Designing a minibinder for a LysR-type helix-turn-helix protein

The target is a LysR-type helix-turn-helix (HTH) domain-containing protein from Micrococcales, possibly represented here by just one domain.

Target sequence: MHITAVQLMTLVAVADLGSMIAAARSLGYAPSTISAHISAVERHVGTPVVARTADGTRLTPAGRQAVAVARMIVGLYDYLDDLDVTASSRL

Starting binder, 93 residues: MKKREIKKLFQILIEFAELLIAINGSKYSEEVIELFAELINEVDDKGDISIETIEKLMEIIKKLMEEEPGEKRKLLKHLYDKLDDIVEELKEQ

Predicted starting complex, target first:
Amino acid sequence: MHITAVQLMTLVAVADLGSMIAAARSLGYAPSTISAHISAVERHVGTPVVARTADGTRLTPAGRQAVAVARMIVGLYDYLDDLDVTASSRL
Amino acid sequence: MKKREIKKLFQILIEFAELLIAINGSKYSEEVIELFAELINEVDDKGDISIETIEKLMEIIKKLMEEEPGEKRKLLKHLYDKLDDIVEELKEQ
């Protein structure tokens, strides 16, 4: 029951691009991989996070909240990476 | 400089955020996001950690523990204890 940064980044890409196909192209994944990542997030959340429309993909209310938290997680990982690189360079 | 405490804190925040996504995903999310942003801004601007803000997160964890049974409660307890350790370390400085 552990969600991964890669799965969360996939959800963020789908949200930003409005399309699972566009997210697949942007991330370099097969469309089936995008679908699997979204399904994993939905199992973790316990409810759908995206809804398919005629024009693409949109977030559900639960999906909007998950994306907001996912962006924060990605930001925190970026800070951690910067701290590690900076510390190594100075030593 | 508090680089060790900042690293520990941010790792705990990631764990909390991951758990929060699974727990009543919308109820406390906005408040937690605001508190995370507050902590990140303090670190970015001053290289410092706000004990008050950590304590606010700990209060949210206590509320979540009242609502969540079993394994999720145990995970929340671990996060609470880790944050409390950071607060104690910061107070000793």

The site is a largely hydrophobic helical surface running from Gln65 to Asp84 of the target, with its Ile3, Leu8 and His44 alongside. The binder lays its first two helices against it. All structures and binding effects described here are computed, and none has been measured. Each mutant is built on the baseline, the best design so far, and compared with it. Swaps always refer to binder residues.

What is the verdict on Glu18→Val with Ala37→Val? Unfavourable: predicted binding weakens. On helix 1, the shorter Val18 keeps a backbone hydrogen bond to target His44 but loses the glutamate's packing against target Ile3. Position 37, on helix 2, only grazes target Met72 either way. Lost reach at position 18 is a plausible cause, and the starting design remains the baseline.

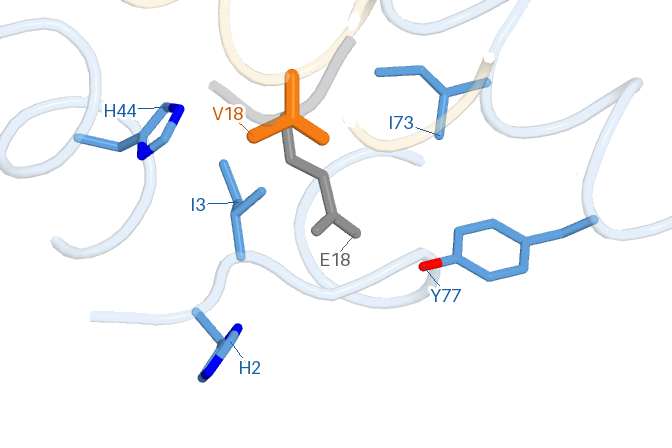
Glu18→Val near target Ile3, His44 and Tyr77, with the old side chain gray, the new one orange and target residues blue. The close-ups each come from a single predicted structure, whose polar contacts are dashed; some don't hold up in repeat predictions, and the text doesn't count them.

How do Met1→Ser, Glu18→Lys and Ala22→Ser alter the interaction? They are predicted to enhance it. Lys18 retains the contacts with target Ile3 and His44 and adds hydrogen bonds to the target's Ile3 backbone and Tyr77. Lysine's amino group can donate these bonds, which a charged glutamate cannot. Ser22 rests on target His44 as alanine did, and position 1 makes no lasting contact. Lys18 is the likeliest contributor, though it is not isolated, and all three swaps enter the baseline.

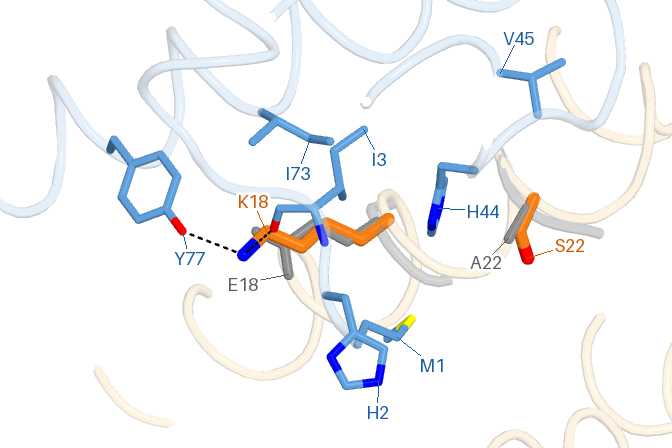
Glu18→Lys and Ala22→Ser with target Ile3, His44, Val45 and Tyr77.

Is a mutant with Phe10→Trp, Ala17→Pro and Asn24→Ser predicted to bind more strongly or more weakly? Much more weakly, and it is dropped. In the baseline, Phe10 lies against target Leu76, Tyr79 and Leu80, Ala17 meets target Ile73, and loop residue Asn24 brushes target Val45. The mutant cannot be placed reliably, so its contacts are unknown. Proline may disrupt helix 1, and tryptophan may crowd the interface.

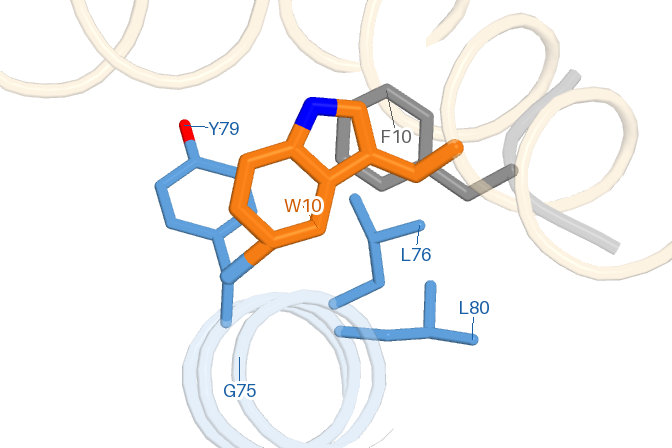
Phe10→Trp with target Leu76, Tyr79 and Leu80.

Does binding go down after Lys18→Glu and Asp44→Leu? Yes, it is predicted to fall sharply. Glu18 keeps only the backbone bond to target His44, giving up the contacts with target Ile3 and Tyr77. On helix 2, Leu44 still leans on target Tyr79 but cannot hydrogen-bond to it as aspartate did. Either loss could matter, and neither swap is kept.

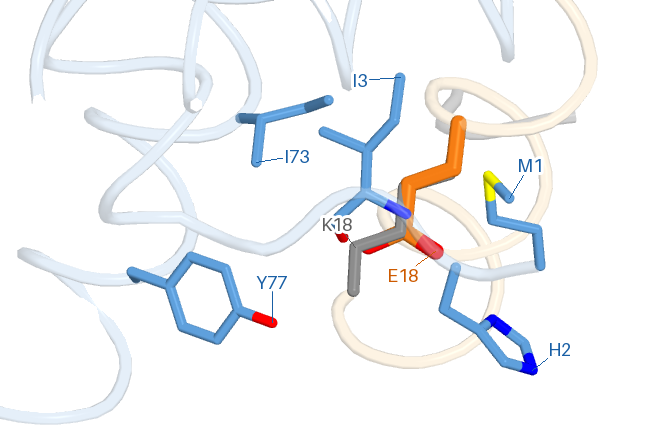
Lys18→Glu with target Ile3, Ile73 and Tyr77.

How would you describe the impact of Leu13→Gln, Phe16→Leu and Asp44→Lys? Strongly negative, by prediction, so the baseline stays. Gln13 still meets target Leu76, but puts a polar amide against a hydrocarbon. Lys44 preserves both contacts with target Tyr79, and position 16 has no stable target contact. Elsewhere, binder Ser29 gains a hydrogen bond to target Gln65, while binder Ile33 and Phe36 part from target Ala68 and Leu76, respectively. Poorer hydrophobic packing may be responsible.

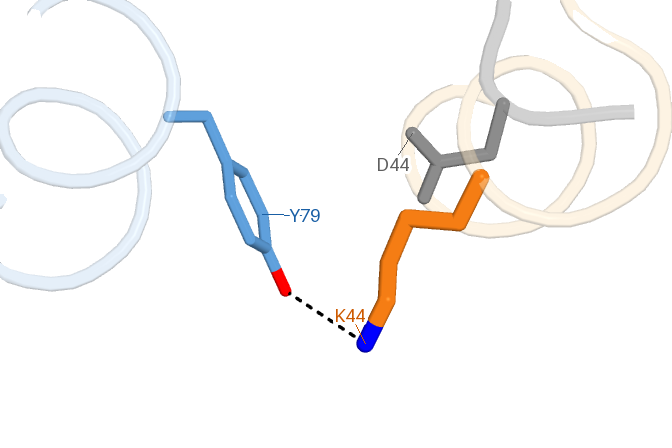
Asp44→Lys beside target Tyr79.

What is the verdict on Lys3→Glu, Gln11→Phe and Phe16→Gln? Unfavourable, with weaker modelled binding. Lys3, early in helix 1, packs against target Leu83 and hydrogen-bonds to its backbone. Glu3 loses that bond and only skims target Leu83 and Ala87, and its negative charge may sit badly near target Asp84. Phe11 makes fuller contact with target Leu80, while Gln16 stays off the target. The mutant is set aside.

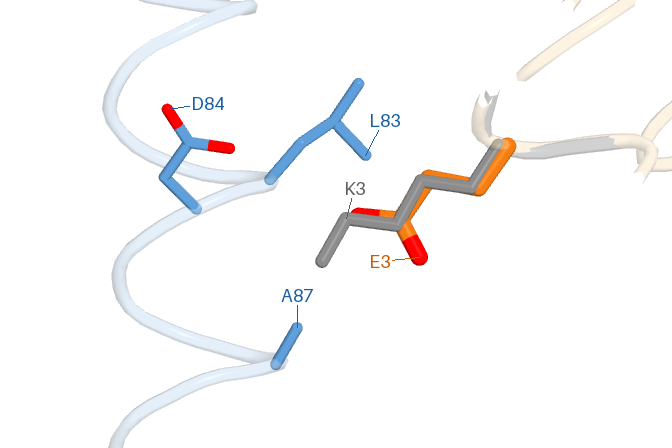
Lys3→Glu with target Leu83, Asp84 and Ala87.

How do Lys3→Ile, Phe10→Tyr and Phe16→Trp change the interaction? They diminish it in the model and are discarded. Ile3 of the binder touches target Ala87 but has no side-chain donor for the target's Leu83 backbone. Tyr10 keeps target Tyr79 and Leu80 while trading Leu76 for Leu83, and neighbouring contacts shift too. Trp16 finds no steady partner. The missing hydrogen bond or the altered fit at position 10 could explain the decline.

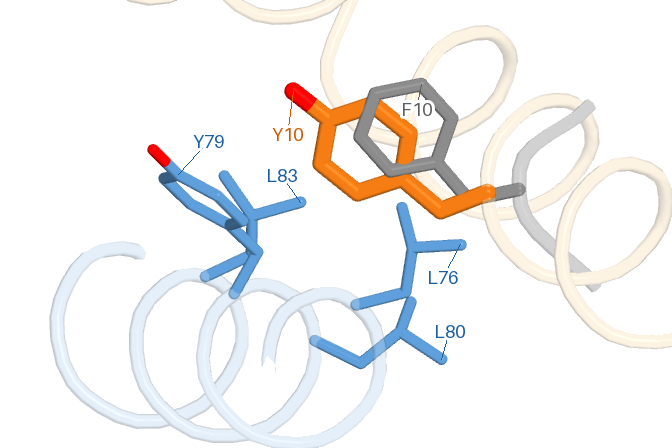
Phe10→Tyr among target Leu76, Tyr79, Leu80 and Leu83.

Are Lys3→Arg and Phe10→Ile predicted to strengthen or weaken binding? They strengthen it in the prediction, and both join the baseline. Arg3 preserves the contacts with target Leu83 and adds a salt bridge to target Asp84. Ile10 covers target Leu76, Tyr79 and Leu80 just as phenylalanine did, so that patch appears not to need an aromatic ring. Binder Ile21 loses touch with target Leu8. The gain cannot be assigned to one swap.

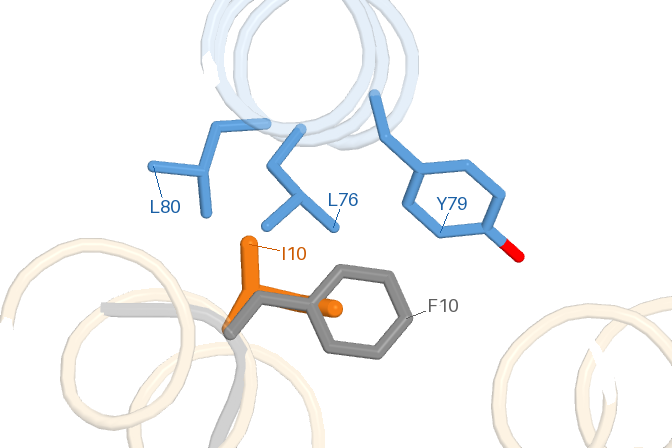
Phe10→Ile against target Leu76, Tyr79 and Leu80.

With Lys18→Asn and Phe36→Leu, does binding drop? Yes, computed binding drops, and the baseline holds. Asn18 keeps the backbone bonds with target Ile3 and His44 and adds another hydrogen bond to His44. However, it no longer packs on target Ile3 or reaches target Tyr77. On helix 2, Leu36 retains target Met72 but loses Leu76. Polar contacts alone may not replace what lysine's long hydrocarbon stem provides.

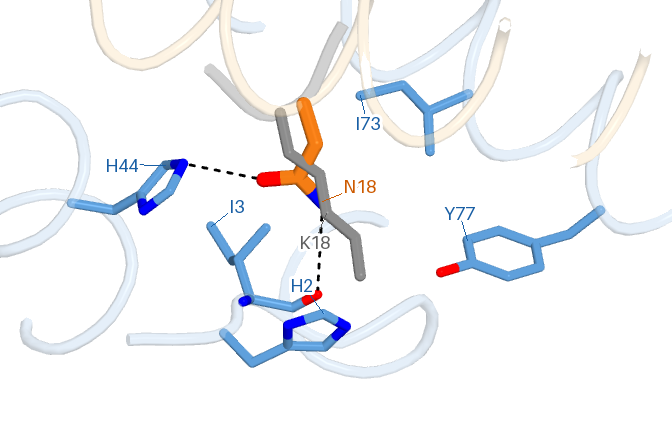
Lys18→Asn with target Ile3, His44 and Tyr77.

What impact do Lys18→Arg and Asn24→Leu have? A strongly negative one is predicted, and neither is carried forward. Arg18 still hydrogen-bonds to the target's Ile3 backbone and Tyr77, but loses the packing on both and the backbone bond to target His44. Leu24 extends its contacts from target Val45 to Ala62, Gln65 and Ala66, while binder Gly25 loses its backbone bond to target Gln65. Positive charge at position 18 seems insufficient, although a disturbed loop could also be the cause.

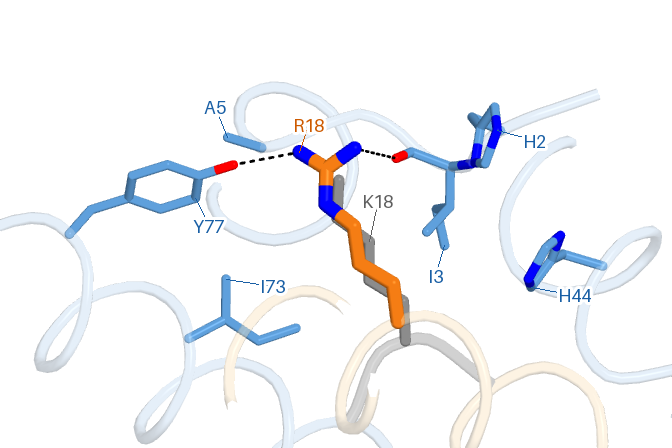
Lys18→Arg with target Ile3, His44 and Tyr77.

What is the verdict on Ala17→Leu with Phe36→Tyr? Neutral: predicted binding is about the same, so the baseline stays. Leu17 reaches beyond target Ile73 to Val69 and Met72, and Tyr36 keeps target Met72 and Leu76. Binder Leu13 gains contact with target Leu76, but binder Ile40 loses it and binder Ile33 leaves target Ala68. The added bulk may simply redistribute the packing.

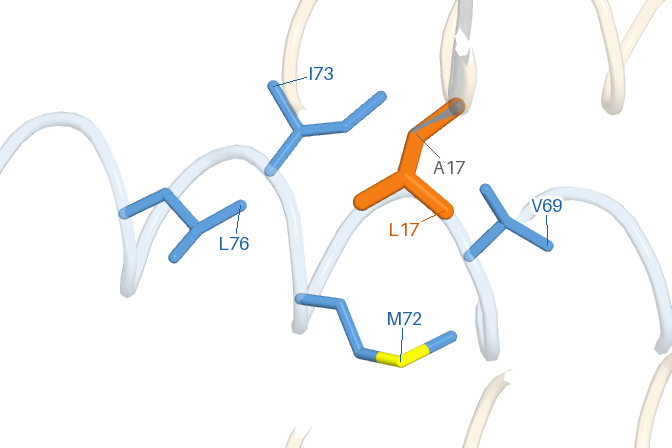
Ala17→Leu with target Val69, Met72, Ile73 and Leu76.

How do Val43→Ala and Asp44→Lys affect the interaction? They leave it essentially unaltered in the model and are not adopted. Ala43 settles against target Tyr79, which valine only grazed, and binder Ile6 and Leu13 pick up target Tyr79 and Leu76, respectively. Lys44 touches target Tyr79 without a hydrogen bond here. That bond therefore looks dispensable, which points toward position 18 in the earlier mutant pairing Lys18→Glu with Asp44→Leu.

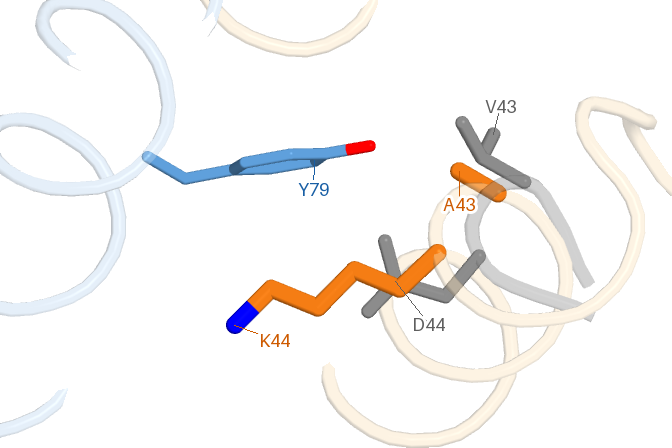
Asp44→Lys and Val43→Ala beside target Tyr79.

Should Ile14→Tyr, Lys18→Ile and Ile40→Leu strengthen or weaken binding? They are predicted to weaken it greatly, and the mutant is dropped. Ile18 exchanges all of lysine's contacts for packing on target Ile73. On the same helix, Tyr14 keeps target Tyr77 but moves from Leu76 to Ile73, and binder Lys7 leaves target Leu80. Leu40 preserves contact with target Leu76 and Tyr79. The lost hydrogen bonds at position 18 are a likely factor, and the bulky tyrosine may add to the damage.

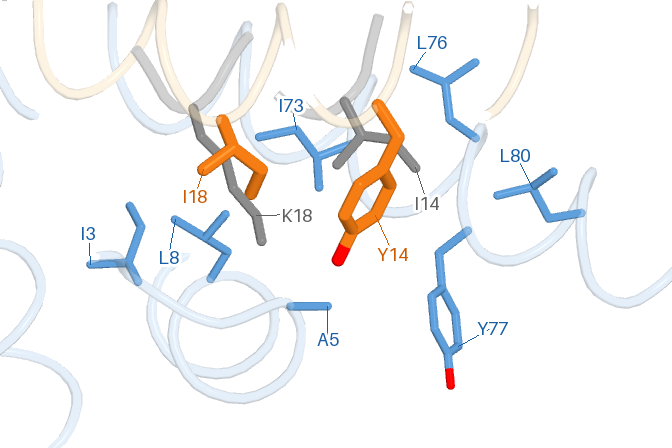
Lys18→Ile and Ile14→Tyr with target Ile3, Ile73, Leu76 and Tyr77.

Does binding go down with Ile21→Leu and Phe36→Thr? No, it is predicted to rise, and both swaps enter the baseline. Leu21, on helix 1, keeps target His44 and Val69 and adds Leu8, Ala66 and Ile73. Leucine branches farther from the backbone than isoleucine, which may let it fill this hydrophobic pocket better. The small Thr36 still touches target Met72 and Leu76, while binder Asn24 leaves target Val45. The contacts point to Leu21, but it is not tested alone.

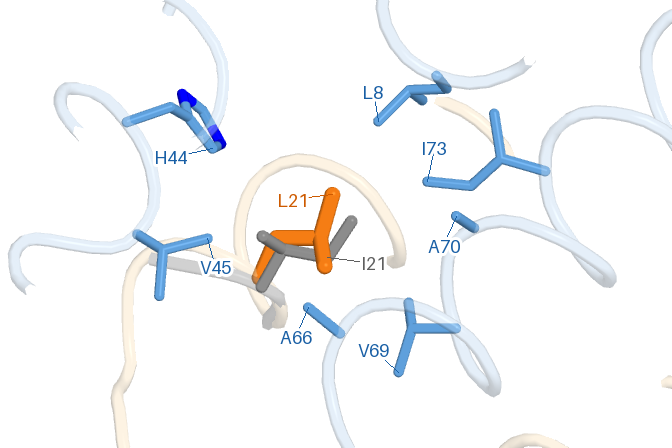
Ile21→Leu among target Leu8, His44, Ala66, Val69 and Ile73.

How would you describe the impact of Ser26→Ala and Ile40→Phe? Negligible, by prediction, and the baseline is retained. In the loop, Ala26 replaces a backbone hydrogen bond to target Gln65 with simple packing. Phe40 meets target Leu76 and Tyr79 as isoleucine did, and binder Val32 gains target Met72. Position 40 seems to accept a larger hydrophobic group without obvious benefit.

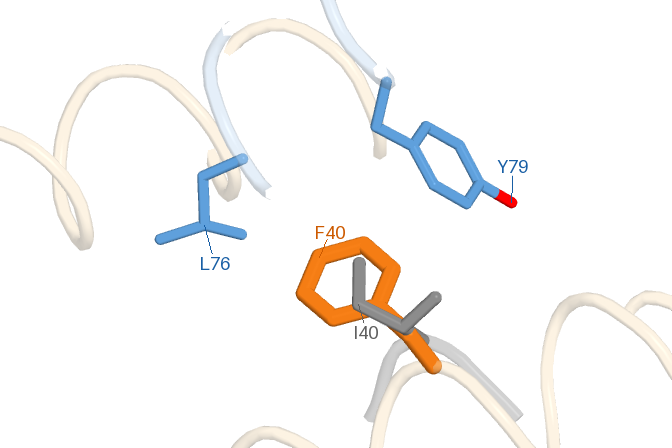
Ile40→Phe with target Leu76 and Tyr79.

What is the verdict on Arg3→Lys, Gln11→Trp and Ile33→Val? Neutral, with similar expected binding, so none is kept. In this baseline Arg3 shows no salt bridge, and Lys3 makes the same hydrogen bond to the target's Leu83 backbone, packing on Leu83 instead of Ala87. Trp11 adds target Tyr77 to its Leu80 contact. On helix 2, the shorter Val33 loses target Ala68 but keeps Val69 and Met72. These changes may be minor or may offset each other.

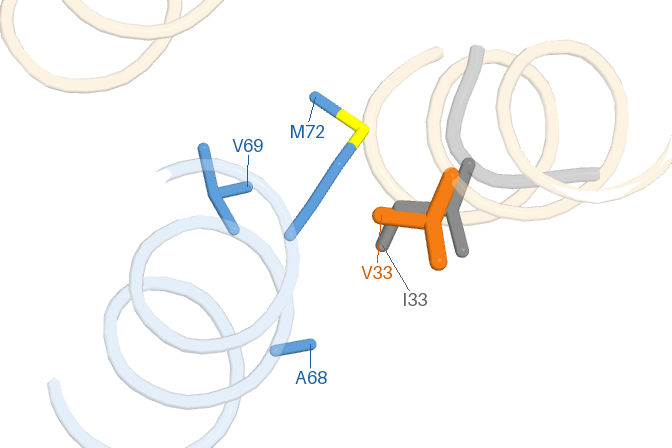
Ile33→Val with target Ala68, Val69 and Met72.

How do Gln11→Asn and Ser22→Gly alter the interaction? Hardly at all in the prediction, and the baseline stands. Both swaps shrink the side chain: Asn11 now only brushes target Leu80, and Gly22 only skims target His44 and Val45. The original packing at these positions probably contributes little.

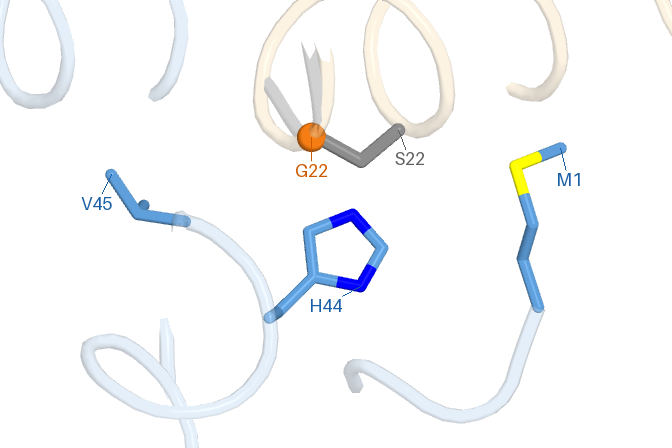
Ser22→Gly near target Met1, His44 and Val45.

Are Gly25→Asn and Ser26→Lys predicted to strengthen or weaken binding? Neither: it stays about level, and the swaps are not adopted. Asn25 gains a backbone hydrogen bond to target Gln65, while Lys26 keeps its own and adds packing there. Binder Val32 also reaches target Met72. The extra contacts do not account for the flat result.

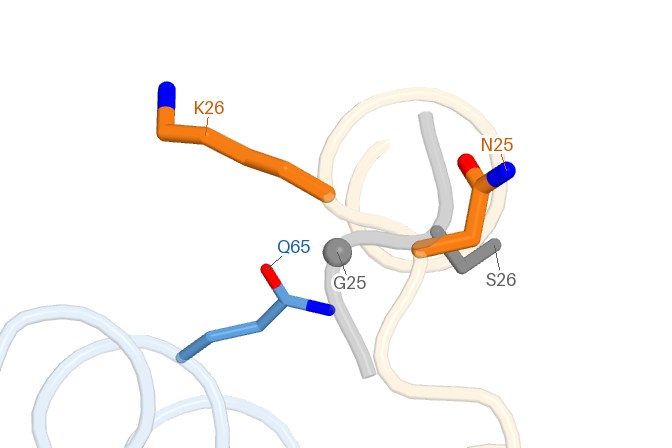
Ser26→Lys and Gly25→Asn beside target Gln65, with the old binder laid onto the new pose.

The best design overall carries Met1→Ser, Lys3→Arg, Phe10→Ile, Glu18→Lys, Ile21→Leu, Ala22→Ser and Phe36→Thr. It is predicted to bind far better than the starting design, with a confidently modelled interface.

Final binder: SKRREIKKLIQILIEFAKLLLSINGSKYSEEVIELTAELINEVDDKGDISIETIEKLMEIIKKLMEEEPGEKRKLLKHLYDKLDDIVEELKEQ

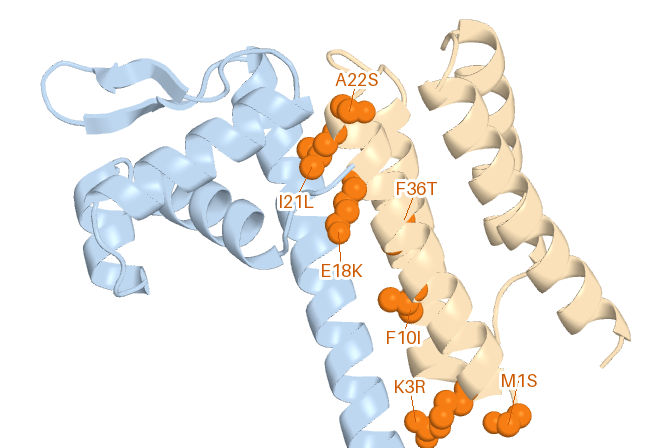
The whole final complex, with the target pale blue, the binder pale orange and side chains that differ from the start as orange spheres.

The predictions favour a hydrophobic strip held by well-placed hydrogen-bond donors, although every swap was made in company and individual roles are inferred. On binder helix 1, they favour Ile10 and Ile14 over the target's Leu76 to Leu80 stretch, and Leu21 in the pocket around target Leu8, Val69 and Ile73. On helix 2, binder positions 33, 36 and 40 supply nonpolar surface for target Val69, Met72, Leu76 and Tyr79, with threonine enough at position 36.

The clearest polar preference is binder Lys18, which both packs against and hydrogen-bonds to target Ile3 and Tyr77. Every mutant replacing it has weaker predicted binding. Binder position 3 favours arginine or lysine for the target's Leu83 backbone, and binder Lys7 pairs with target Asp84. Positions 11, 22, 25, 26 and 44 of the binder appear more forgiving.

The predictions argue against losing the donor at binder position 3, placing proline in helix 1, or putting glutamine at 13, tryptophan or tyrosine at 10, or tyrosine at 14. Replacing binder Phe16 also accompanies weaker predicted binding each time, despite its lack of steady target contact. Extra bulk and extra contacts alone bring no dependable gain in these models.